Researcher: The target is a ParE-like toxin domain protein of the type II toxin-antitoxin class, and the binder is a nanobody.

Target: MWDADFDNLFRRQYKRLDSQLQKRVDDAVAEIVGSEDPTKLGEQKRGHLKHFYAYDLGRQYRIIYNISYNTKTIIFSNVGSHKQVYGKD

Starting nanobody: QVQLQESGGGLVQAGGSLRLSCAASGTRFRLYVTGWYRQAPGKEREFVATIGILGSTEYADSVKGRFTISRDNAKNTVYLQMNSLKPEDTAVYYCAVIKARLGGGLIRNVYWGQGTQVTVSS

Structure prediction before any mutation:
């Protein structure tokens, strides 16, 4: 359905997750790329991040992704806790 | 249509090695959790190994240190290297692709291959 691009930061953050969270991410990626409308699976961000969506993994963890319609690709930017995903703010 | 074809099974003496291959069409292994399960006669199908979307691996305790799962995304192929084989490893080995959907609860659709027989003699 959709292709996927995993940013280098996403890859590093994924490697730091424990095995249970990695399984949750694997399931979430499969759901997002296999969906007809991936915008319905995440909460749209606001302001400067309005092109990004946050998929809730539970327990304060989330995946940040956006959608390239012209390449039909989901771009996975970040995964982690609120602090790890949104940075020093 | 997802189609999975295993190969590389056969008869081998205890202590020997085999390498199983699984080629896929109708799906891309790099986008999904893939793995190997096995079923001995009269037993339920059991987990052997999985490889995640970014290469993380998990193994059943009974095969750790002896079996290695790997994936070649360019060839859309998953491998299981089986070393130090024991008679209790005798089973039909199935390749699997796991596609998940969260429609009111986690729903996993598992796509299975036809299986390849591995027989380990004493």
């Amino acid at each position: 359905m959709w292709d996927a691009d995993f940013d280098n930061l996403f890859r590093r953050q994924y490697k730091r997750l424990d095995s249970q969270l990695q399984k949750r991410v694997d399931d979430a990626v499969a759901e997002i790329v296999g969906s007809e409308d991936p915008t319905k699976l995440g909460e749209q961000k606001r302001g400067h991040l309005k092109h990004f969506y946050a998929y809730d993994l539970g327990r304060q963890y989330r995946i940040i992704y956006n959608i390239s319609y012209n390449t039909k690709t989901i771009i996975f930017s970040n995964v982690g806790s609120h602090k790890q995903v949104y940075g020093k703010d | 249509q997802v189609q999975l074809q295993e190969s590389g099974g056969g008869l081998v003496q205890a202590g020997g090695s085999l390498r199983l291959s699984c080629a896929a069409s109708g799906t891309r292994f790099r986008l999904y959790v893939t793995g190997w399960y096995r079923q001995a006669p009269g037993k339920e199908r059991e987990f052997v190994a999985t490889i995640g979307i970014l290469g993380s691996t998990e193994y059943a305790d009974s095969v750790k240190g002896r079996f290695t799962i790997s994936r070649d995304n360019a060839k859309n192929t998953v491998y299981l290297q089986m070393n130090s084989l024991k008679p209790e490893d005798t089973a039909v080995y199935y390749c699997a692709v796991i596609k998940a959907r969260l429609g009111g609860g986690l729903i996993r659709n598992v796509y299975w291959g036809q299986g390849t027989q591995v027989t380990v003699s004493s």

Where do they meet?

Modeller: On a largely helical surface. With each chain numbered sequentially, binder Leu54 rests against target Phe6, Phe10 and Tyr14, while binder Arg30 and Arg108 form salt bridges with target Asp3 and Asp27. All structures and outcomes here are computed, not measured.

Researcher: Binder Glu58, in CDR2, forms a salt bridge with target Lys23. How does Glu58Asp affect binding?

Modeller: Negatively, by prediction. No reliable pose emerges to explain why, and the starting design remains the running best.

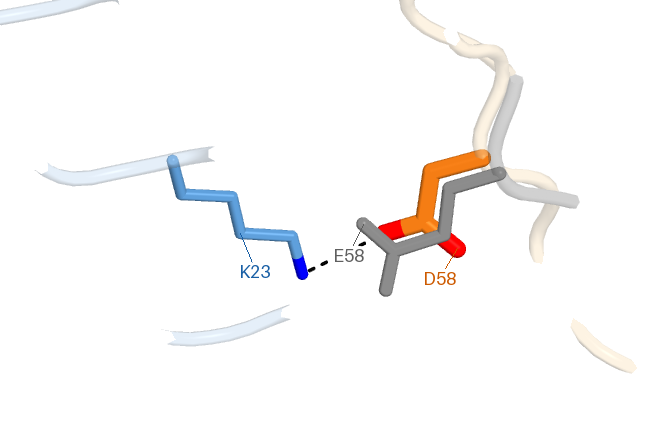
Glu58Asp by target Lys23, with the old side chain gray, the new orange and target residues blue. These views use one predicted model apiece and draw its polar contacts as dashes; the text counts only contacts that most of the models share.

Researcher: Binder Gly103, in CDR3, has no stable contact. Is Glu58Asp/Gly103Lys tolerated without losing affinity?

Modeller: Yes, predicted affinity even improves, and both are kept. Binder Asp58 bridges to target Lys23, while Lys103 lies against target Tyr55 and hydrogen-bonds with Glu31 and the Leu41 backbone. Since Glu58Asp alone hurts, the lysine's reach probably supplies the gain.

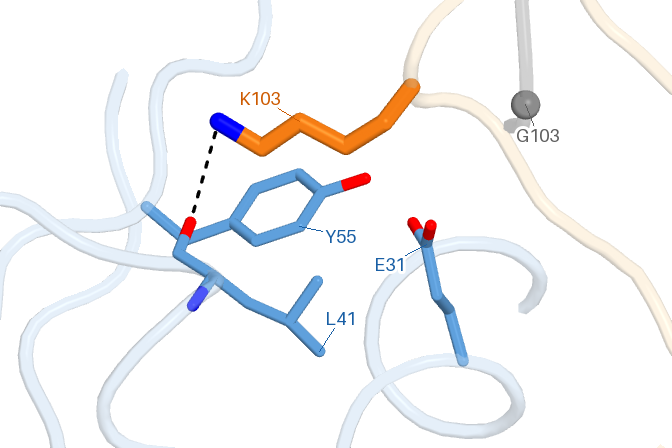
Gly103Lys with target Glu31, Leu41 and Tyr55.

Researcher: Binder Leu102 touches target Asp27, Ala28 and Tyr55, its backbone bonding to Glu31. Is Leu102Ser favourable?

Modeller: Yes, it is predicted favourable and carried forward. Serine only grazes target Glu31, but binder Lys103 gains a salt bridge to target Asp56 and a hydrogen bond to its backbone. A smaller neighbour may let the lysine settle.

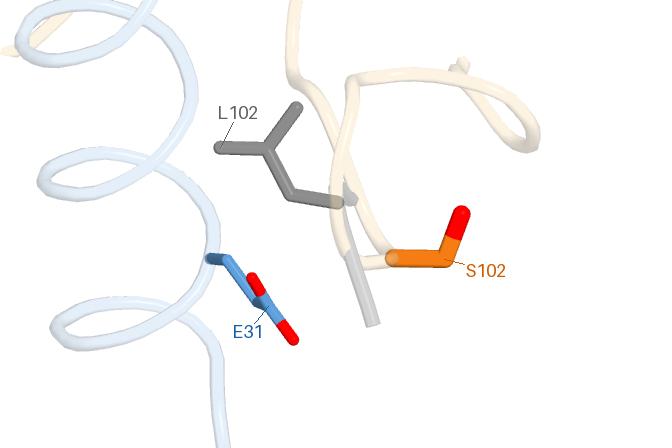
Leu102Ser with target Glu31.

Researcher: Binder Asp58 and Lys103 pair with target Lys23 and Asp56. What's the effect of reverting them, Asp58Glu/Lys103Gly?

Modeller: Strongly negative in the prediction, with no dependable pose. Losing the lysine anchor is a plausible cause, though this round doesn't isolate it.

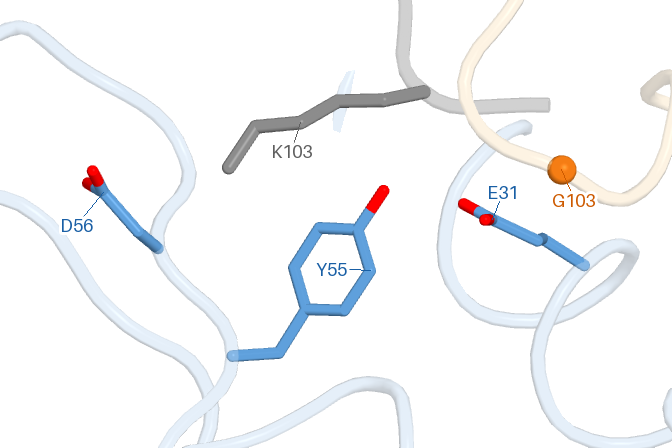
Lys103Gly overlaid on the earlier pose, with target Glu31, Tyr55 and Asp56.

Researcher: Binder Leu54, in CDR2, contacts target Phe6, Phe10, Arg11 and Tyr14, while binder Ser102 grazes target Glu31. Is Leu54Met/Ser102Leu tolerated?

Modeller: No, predicted affinity falls. Methionine keeps the same partners and leucine adds packing, but binder Lys103 loses its bonds to target Asp56, which may matter more.

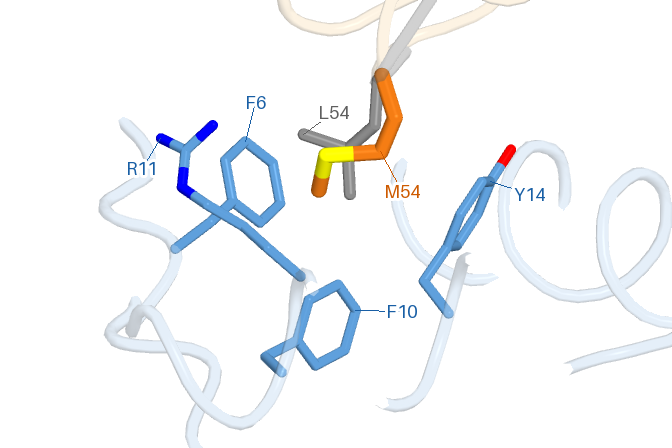
Leu54Met with target Phe6, Phe10, Arg11 and Tyr14.

Researcher: Binder Arg28, in CDR1, forms a salt bridge with target Asp3. Is Arg28Pro a favourable change?

Modeller: Yes, as modelled, and it joins the running best. The bridge goes, but binder Leu31 now meets target Phe6. Proline may restrain the loop in a useful shape.

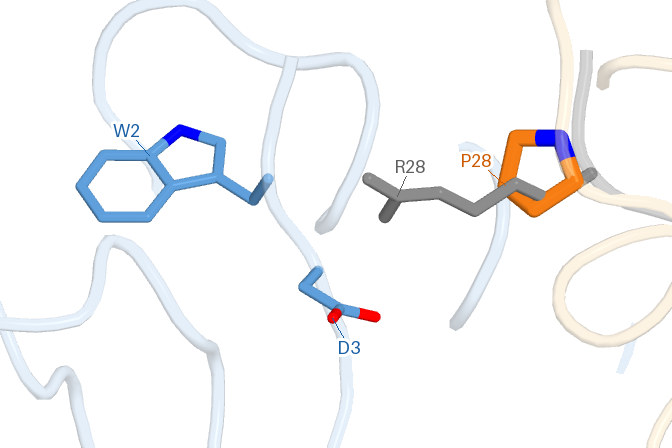
Arg28Pro with target Trp2 and Asp3.

Researcher: Binder Ile53, in CDR2, sits against target Phe6, Tyr14, Asp26 and Val29. What does Ile53Pro do to binding?

Modeller: The computed effect is negative, so isoleucine stays. Proline gives up the aromatic partners, which apparently outweighs new hydrogen bonds from the neighbouring binder backbone to target Asp26.

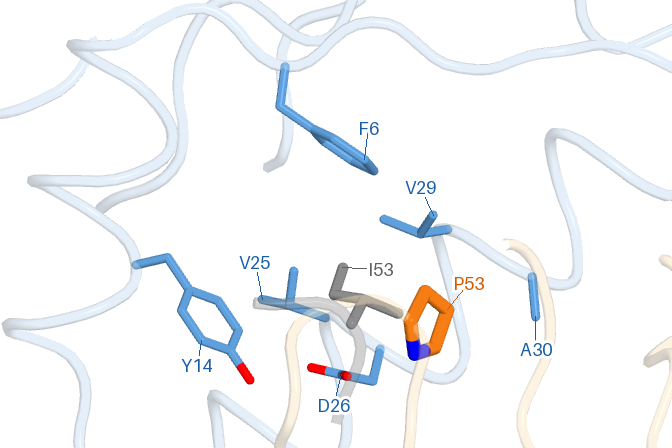
Ile53Pro with target Phe6, Tyr14, Asp26 and Val29.

Researcher: Binder Tyr32, in CDR1, covers target Ala30 and Val33, and Ser56, in CDR2, hydrogen-bonds to target Tyr14. Does affinity survive Tyr32Gln/Ser56Ala?

Modeller: No, it is predicted to drop sharply. Alanine's backbone bonds to target Tyr14 and Asp26, but glutamine only brushes target Met1. Lost aromatic packing may be responsible, though either mutation could contribute.

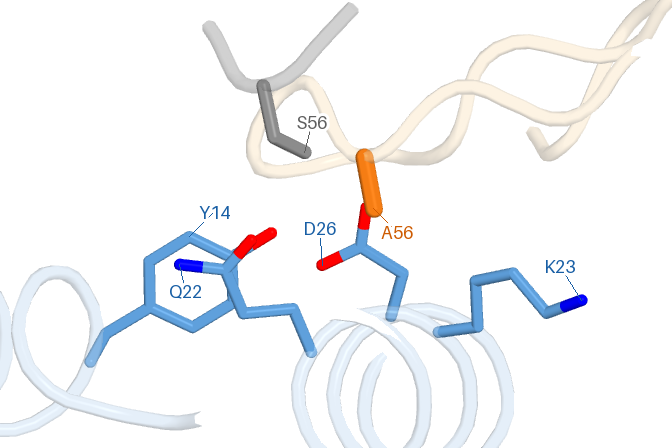
Ser56Ala with target Tyr14, Gln22, Lys23 and Asp26.

Researcher: Binder Gly52 and Ser102 lightly touch target Asp26 and Glu31, respectively. Is Gly52Lys/Ser102Lys favourable?

Modeller: No, it is predicted very unfavourable, and no trustworthy pose results. Despite the nearby acidic groups, there may be too little room for these lysines.

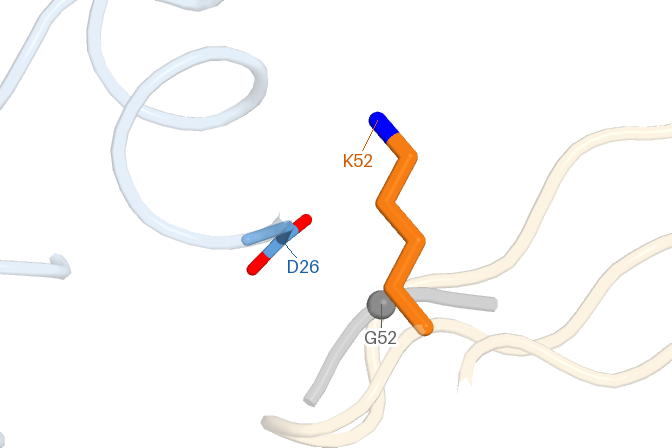
Gly52Lys with target Asp26.

Researcher: Binder Ile53 still contacts target Phe6, Tyr14, Asp26 and Val29, while Asn109, in CDR3, has no regular partner. What's the effect of Ile53Pro/Asn109Glu?

Modeller: Positive, by prediction, and both are kept. Proline rests on target Asp26, and the backbones of binder Ala100 and target Glu31 now hydrogen-bond. As proline alone hurts, the glutamate seems to make the difference, but it has no lasting contact to explain how.

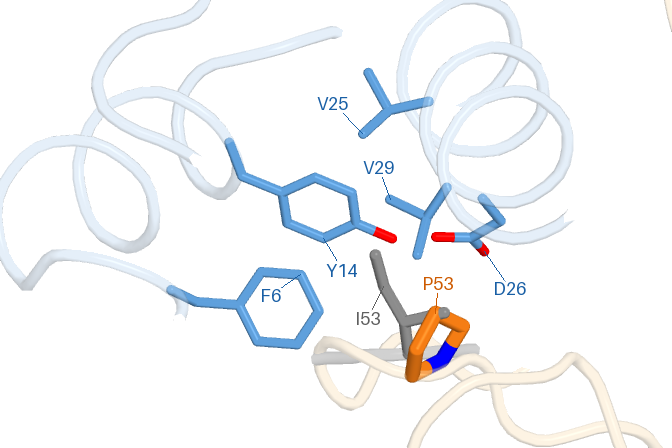
Ile53Pro with target Phe6, Tyr14, Val25, Asp26 and Val29.

Researcher: Binder Ser102 still skims target Glu31. Is Ser102Leu tolerated on its own?

Modeller: No, much predicted affinity is lost. Leucine meets target Ser35, while binder Ala100 and Lys103 lose their bonds to the target backbone at Glu31 and Asp56. Bulk here probably displaces CDR3.

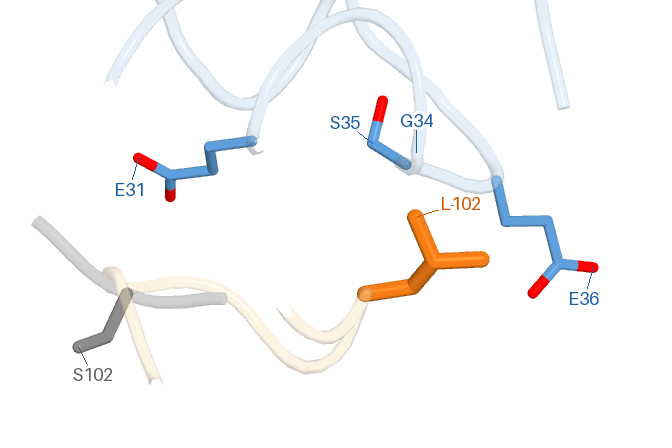
Ser102Leu with target Glu31, Gly34, Ser35 and Glu36.

Researcher: In CDR1, binder Leu31 touches target Ala4, and binder Val33 touches target Asp26. Would Leu31Val/Val33Ile favour binding?

Modeller: No, it is modelled as strongly unfavourable. The new valine meets target Val33 and the isoleucine adds target Asp27, but those same CDR3 hydrogen bonds vanish. Even conservative swaps may disturb another loop's fit.

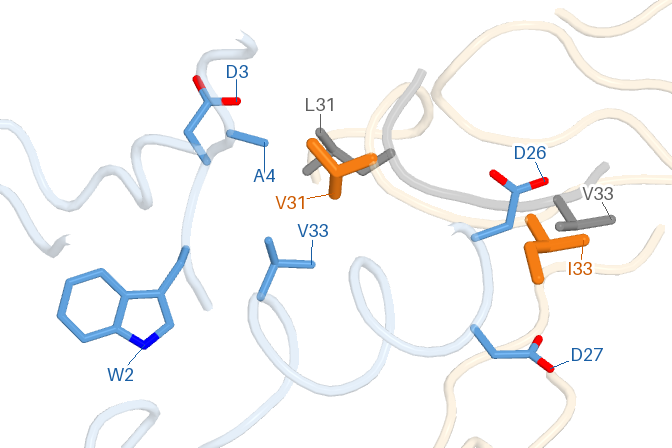
Leu31Val/Val33Ile with target Ala4, Asp26, Asp27 and Val33.

Researcher: Binder Lys103 lies along target Tyr55 and hydrogen-bonds with Glu31 and Asp56. What's the effect of Lys103Arg?

Modeller: Neutral, as computed, so lysine stays. Arginine keeps those interactions and also bonds to the backbone of target Leu41, suggesting that either long, positive side chain fits.

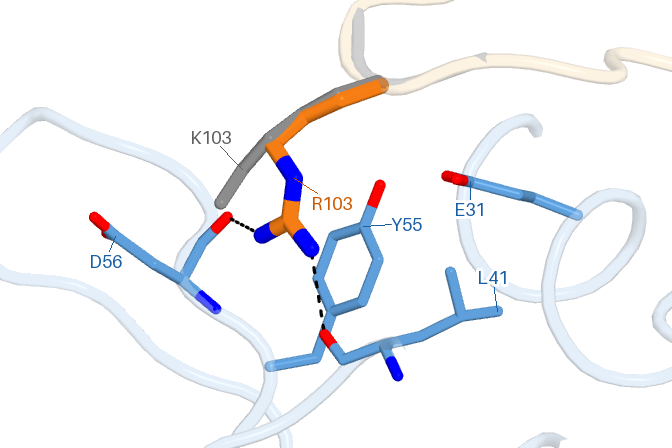
Lys103Arg with target Glu31, Leu41, Tyr55 and Asp56.

Researcher: Binder Pro53 rests on target Asp26, and binder Lys103 holds target Glu31, Tyr55 and Asp56. Is Pro53Ile/Lys103Leu tolerated?

Modeller: No, predicted affinity falls steeply. Isoleucine regains target Phe6 and Val29, but leucine hardly reaches target Glu31. Its side chain cannot donate lysine's hydrogen bond, a likely contributor.

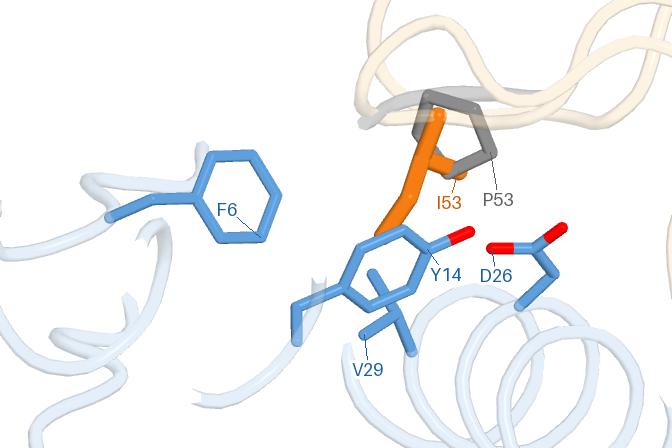
Pro53Ile with target Phe6, Tyr14, Asp26 and Val29.

Researcher: In CDR3, binder Gly105 brushes target Asp27, and binder Arg108 forms a salt bridge with it. Is Gly105His/Arg108Tyr favourable?

Modeller: No, the prediction is very unfavourable. Neither new residue holds the target, and the pose moves. Lost charge pairing, added bulk or both could be responsible.

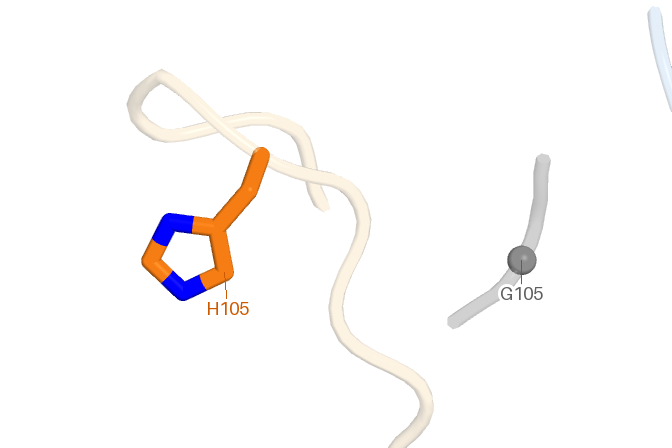
Gly105His, with the old binder overlaid on the new pose.

Researcher: Binder Arg101, in CDR3, only skirts target Ala30, Glu31 and Gly34. What effect does Arg101Lys have?

Modeller: A neutral one, by prediction, and arginine stays. Lysine lightly touches target Glu31 and Gly34, so keeping the charge at this marginal contact probably changes little.

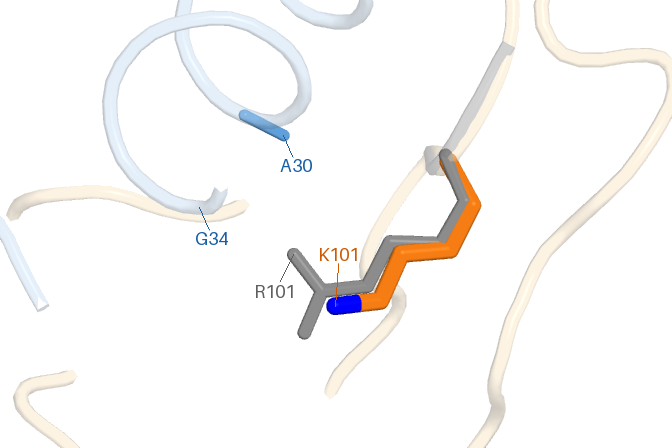
Arg101Lys with target Ala30 and Gly34.

Researcher: Binder Ser56 hydrogen-bonds to target Tyr14, and binder Ser102 grazes target Glu31. Does affinity hold with Ser56Met/Ser102Met?

Modeller: No, it is expected to fall. Binder Met56 spreads over target Tyr14, Ser19, Gln22 and Lys23, and Met102 leans on target Glu31. However, hydrogen bonds to target Tyr14 and the Glu31 and Asp56 backbones disappear, and packing apparently cannot compensate.

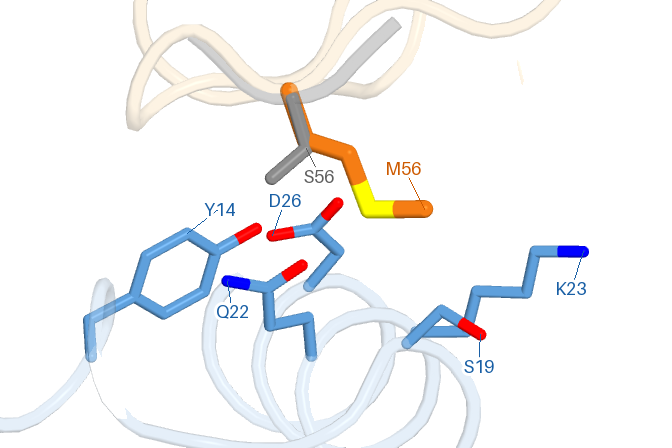
Ser56Met with target Tyr14, Ser19, Gln22 and Lys23.

Researcher: Binder Tyr32 covers target Met1, Ala30 and Val33, with binder Ser102 still near target Glu31. Is Tyr32Asn/Ser102Asp favourable?

Modeller: No, unfavourable as modelled. Asparagine scarcely reaches target Met1 and Ala30, and aspartate just brushes target Glu31. Losing the ring or bringing like charges together could each cost something.

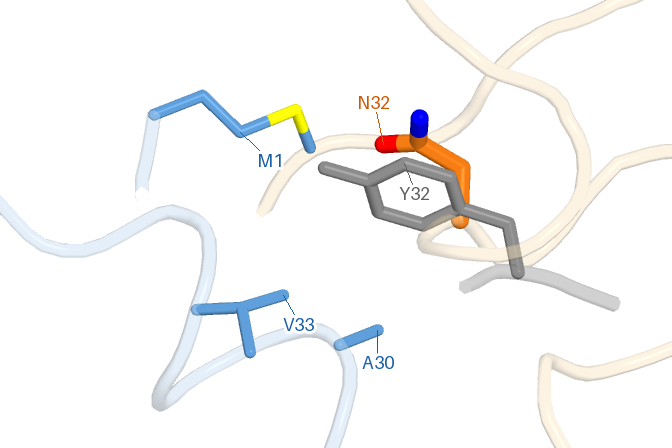
Tyr32Asn with target Met1, Ala30 and Val33.

Researcher: Binder Lys103 engages target Glu31, Tyr55 and Asp56, whereas binder Glu109 has no stable partner. What's the effect of Lys103Leu/Glu109Tyr?

Modeller: Strongly negative, by prediction. Neither replacement makes lasting contact, and binder Ala100 loses its backbone bond to target Glu31. This fits a need for the lysine anchor, although removing the glutamate may also matter.

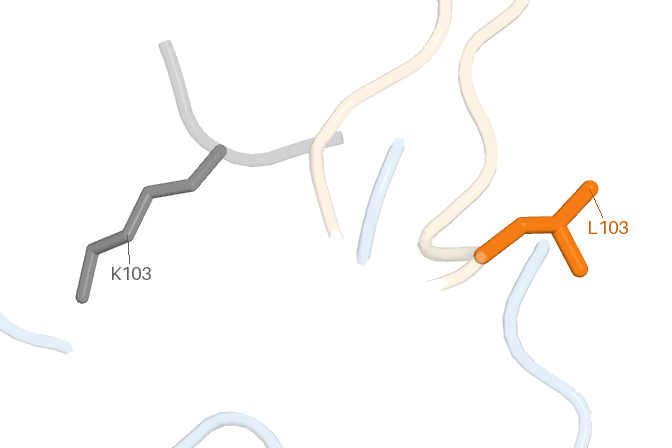
Lys103Leu, with the old binder overlaid on the new pose.

Researcher: Which design is best overall?

Modeller: The one carrying Arg28Pro/Ile53Pro/Glu58Asp/Leu102Ser/Gly103Lys/Asn109Glu, which has a confidently modelled interface and is predicted to bind far better than the start.

Its sequence: QVQLQESGGGLVQAGGSLRLSCAASGTPFRLYVTGWYRQAPGKEREFVATIGPLGSTDYADSVKGRFTISRDNAKNTVYLQMNSLKPEDTAVYYCAVIKARSKGGLIREVYWGQGTQVTVSS

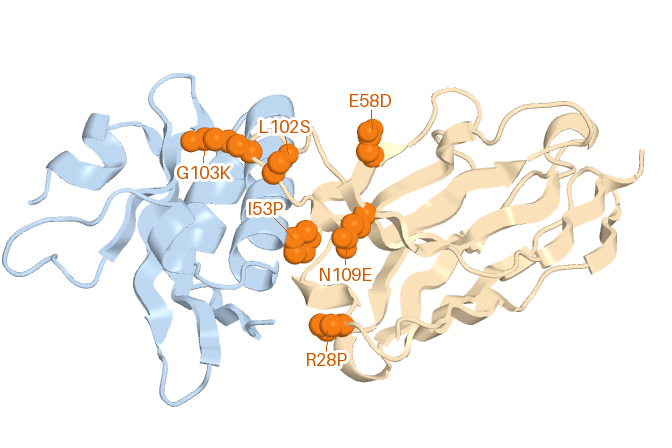
The final complex, with the target pale blue, the binder pale orange and mutated side chains as orange spheres.

Researcher: What does this target want from a binder?

Modeller: The predictions favour a long, positive side chain at binder position 103, reaching target Tyr55 and Asp56, beside a small serine at 102. They also favour keeping binder Ala100 bonded backbone to backbone with target Glu31.

The best design packs binder Leu54 into the target's Phe6, Phe10 and Tyr14 cluster, bonds binder Ser56 to that tyrosine, and lays binder Tyr32 over target Met1, Ala30 and Val33. Binder Arg30, Asp58 and Arg108 complement the charges of target Asp3, Lys23 and Asp27, though these contacts' individual worth is less certain. Binder Pro28 helps, while Pro53 is favoured only alongside Glu109.

The predictions argue against bulk at binder position 102, glycine or leucine at 103, and extra packing that costs CDR3 its hydrogen bonds to the target backbone.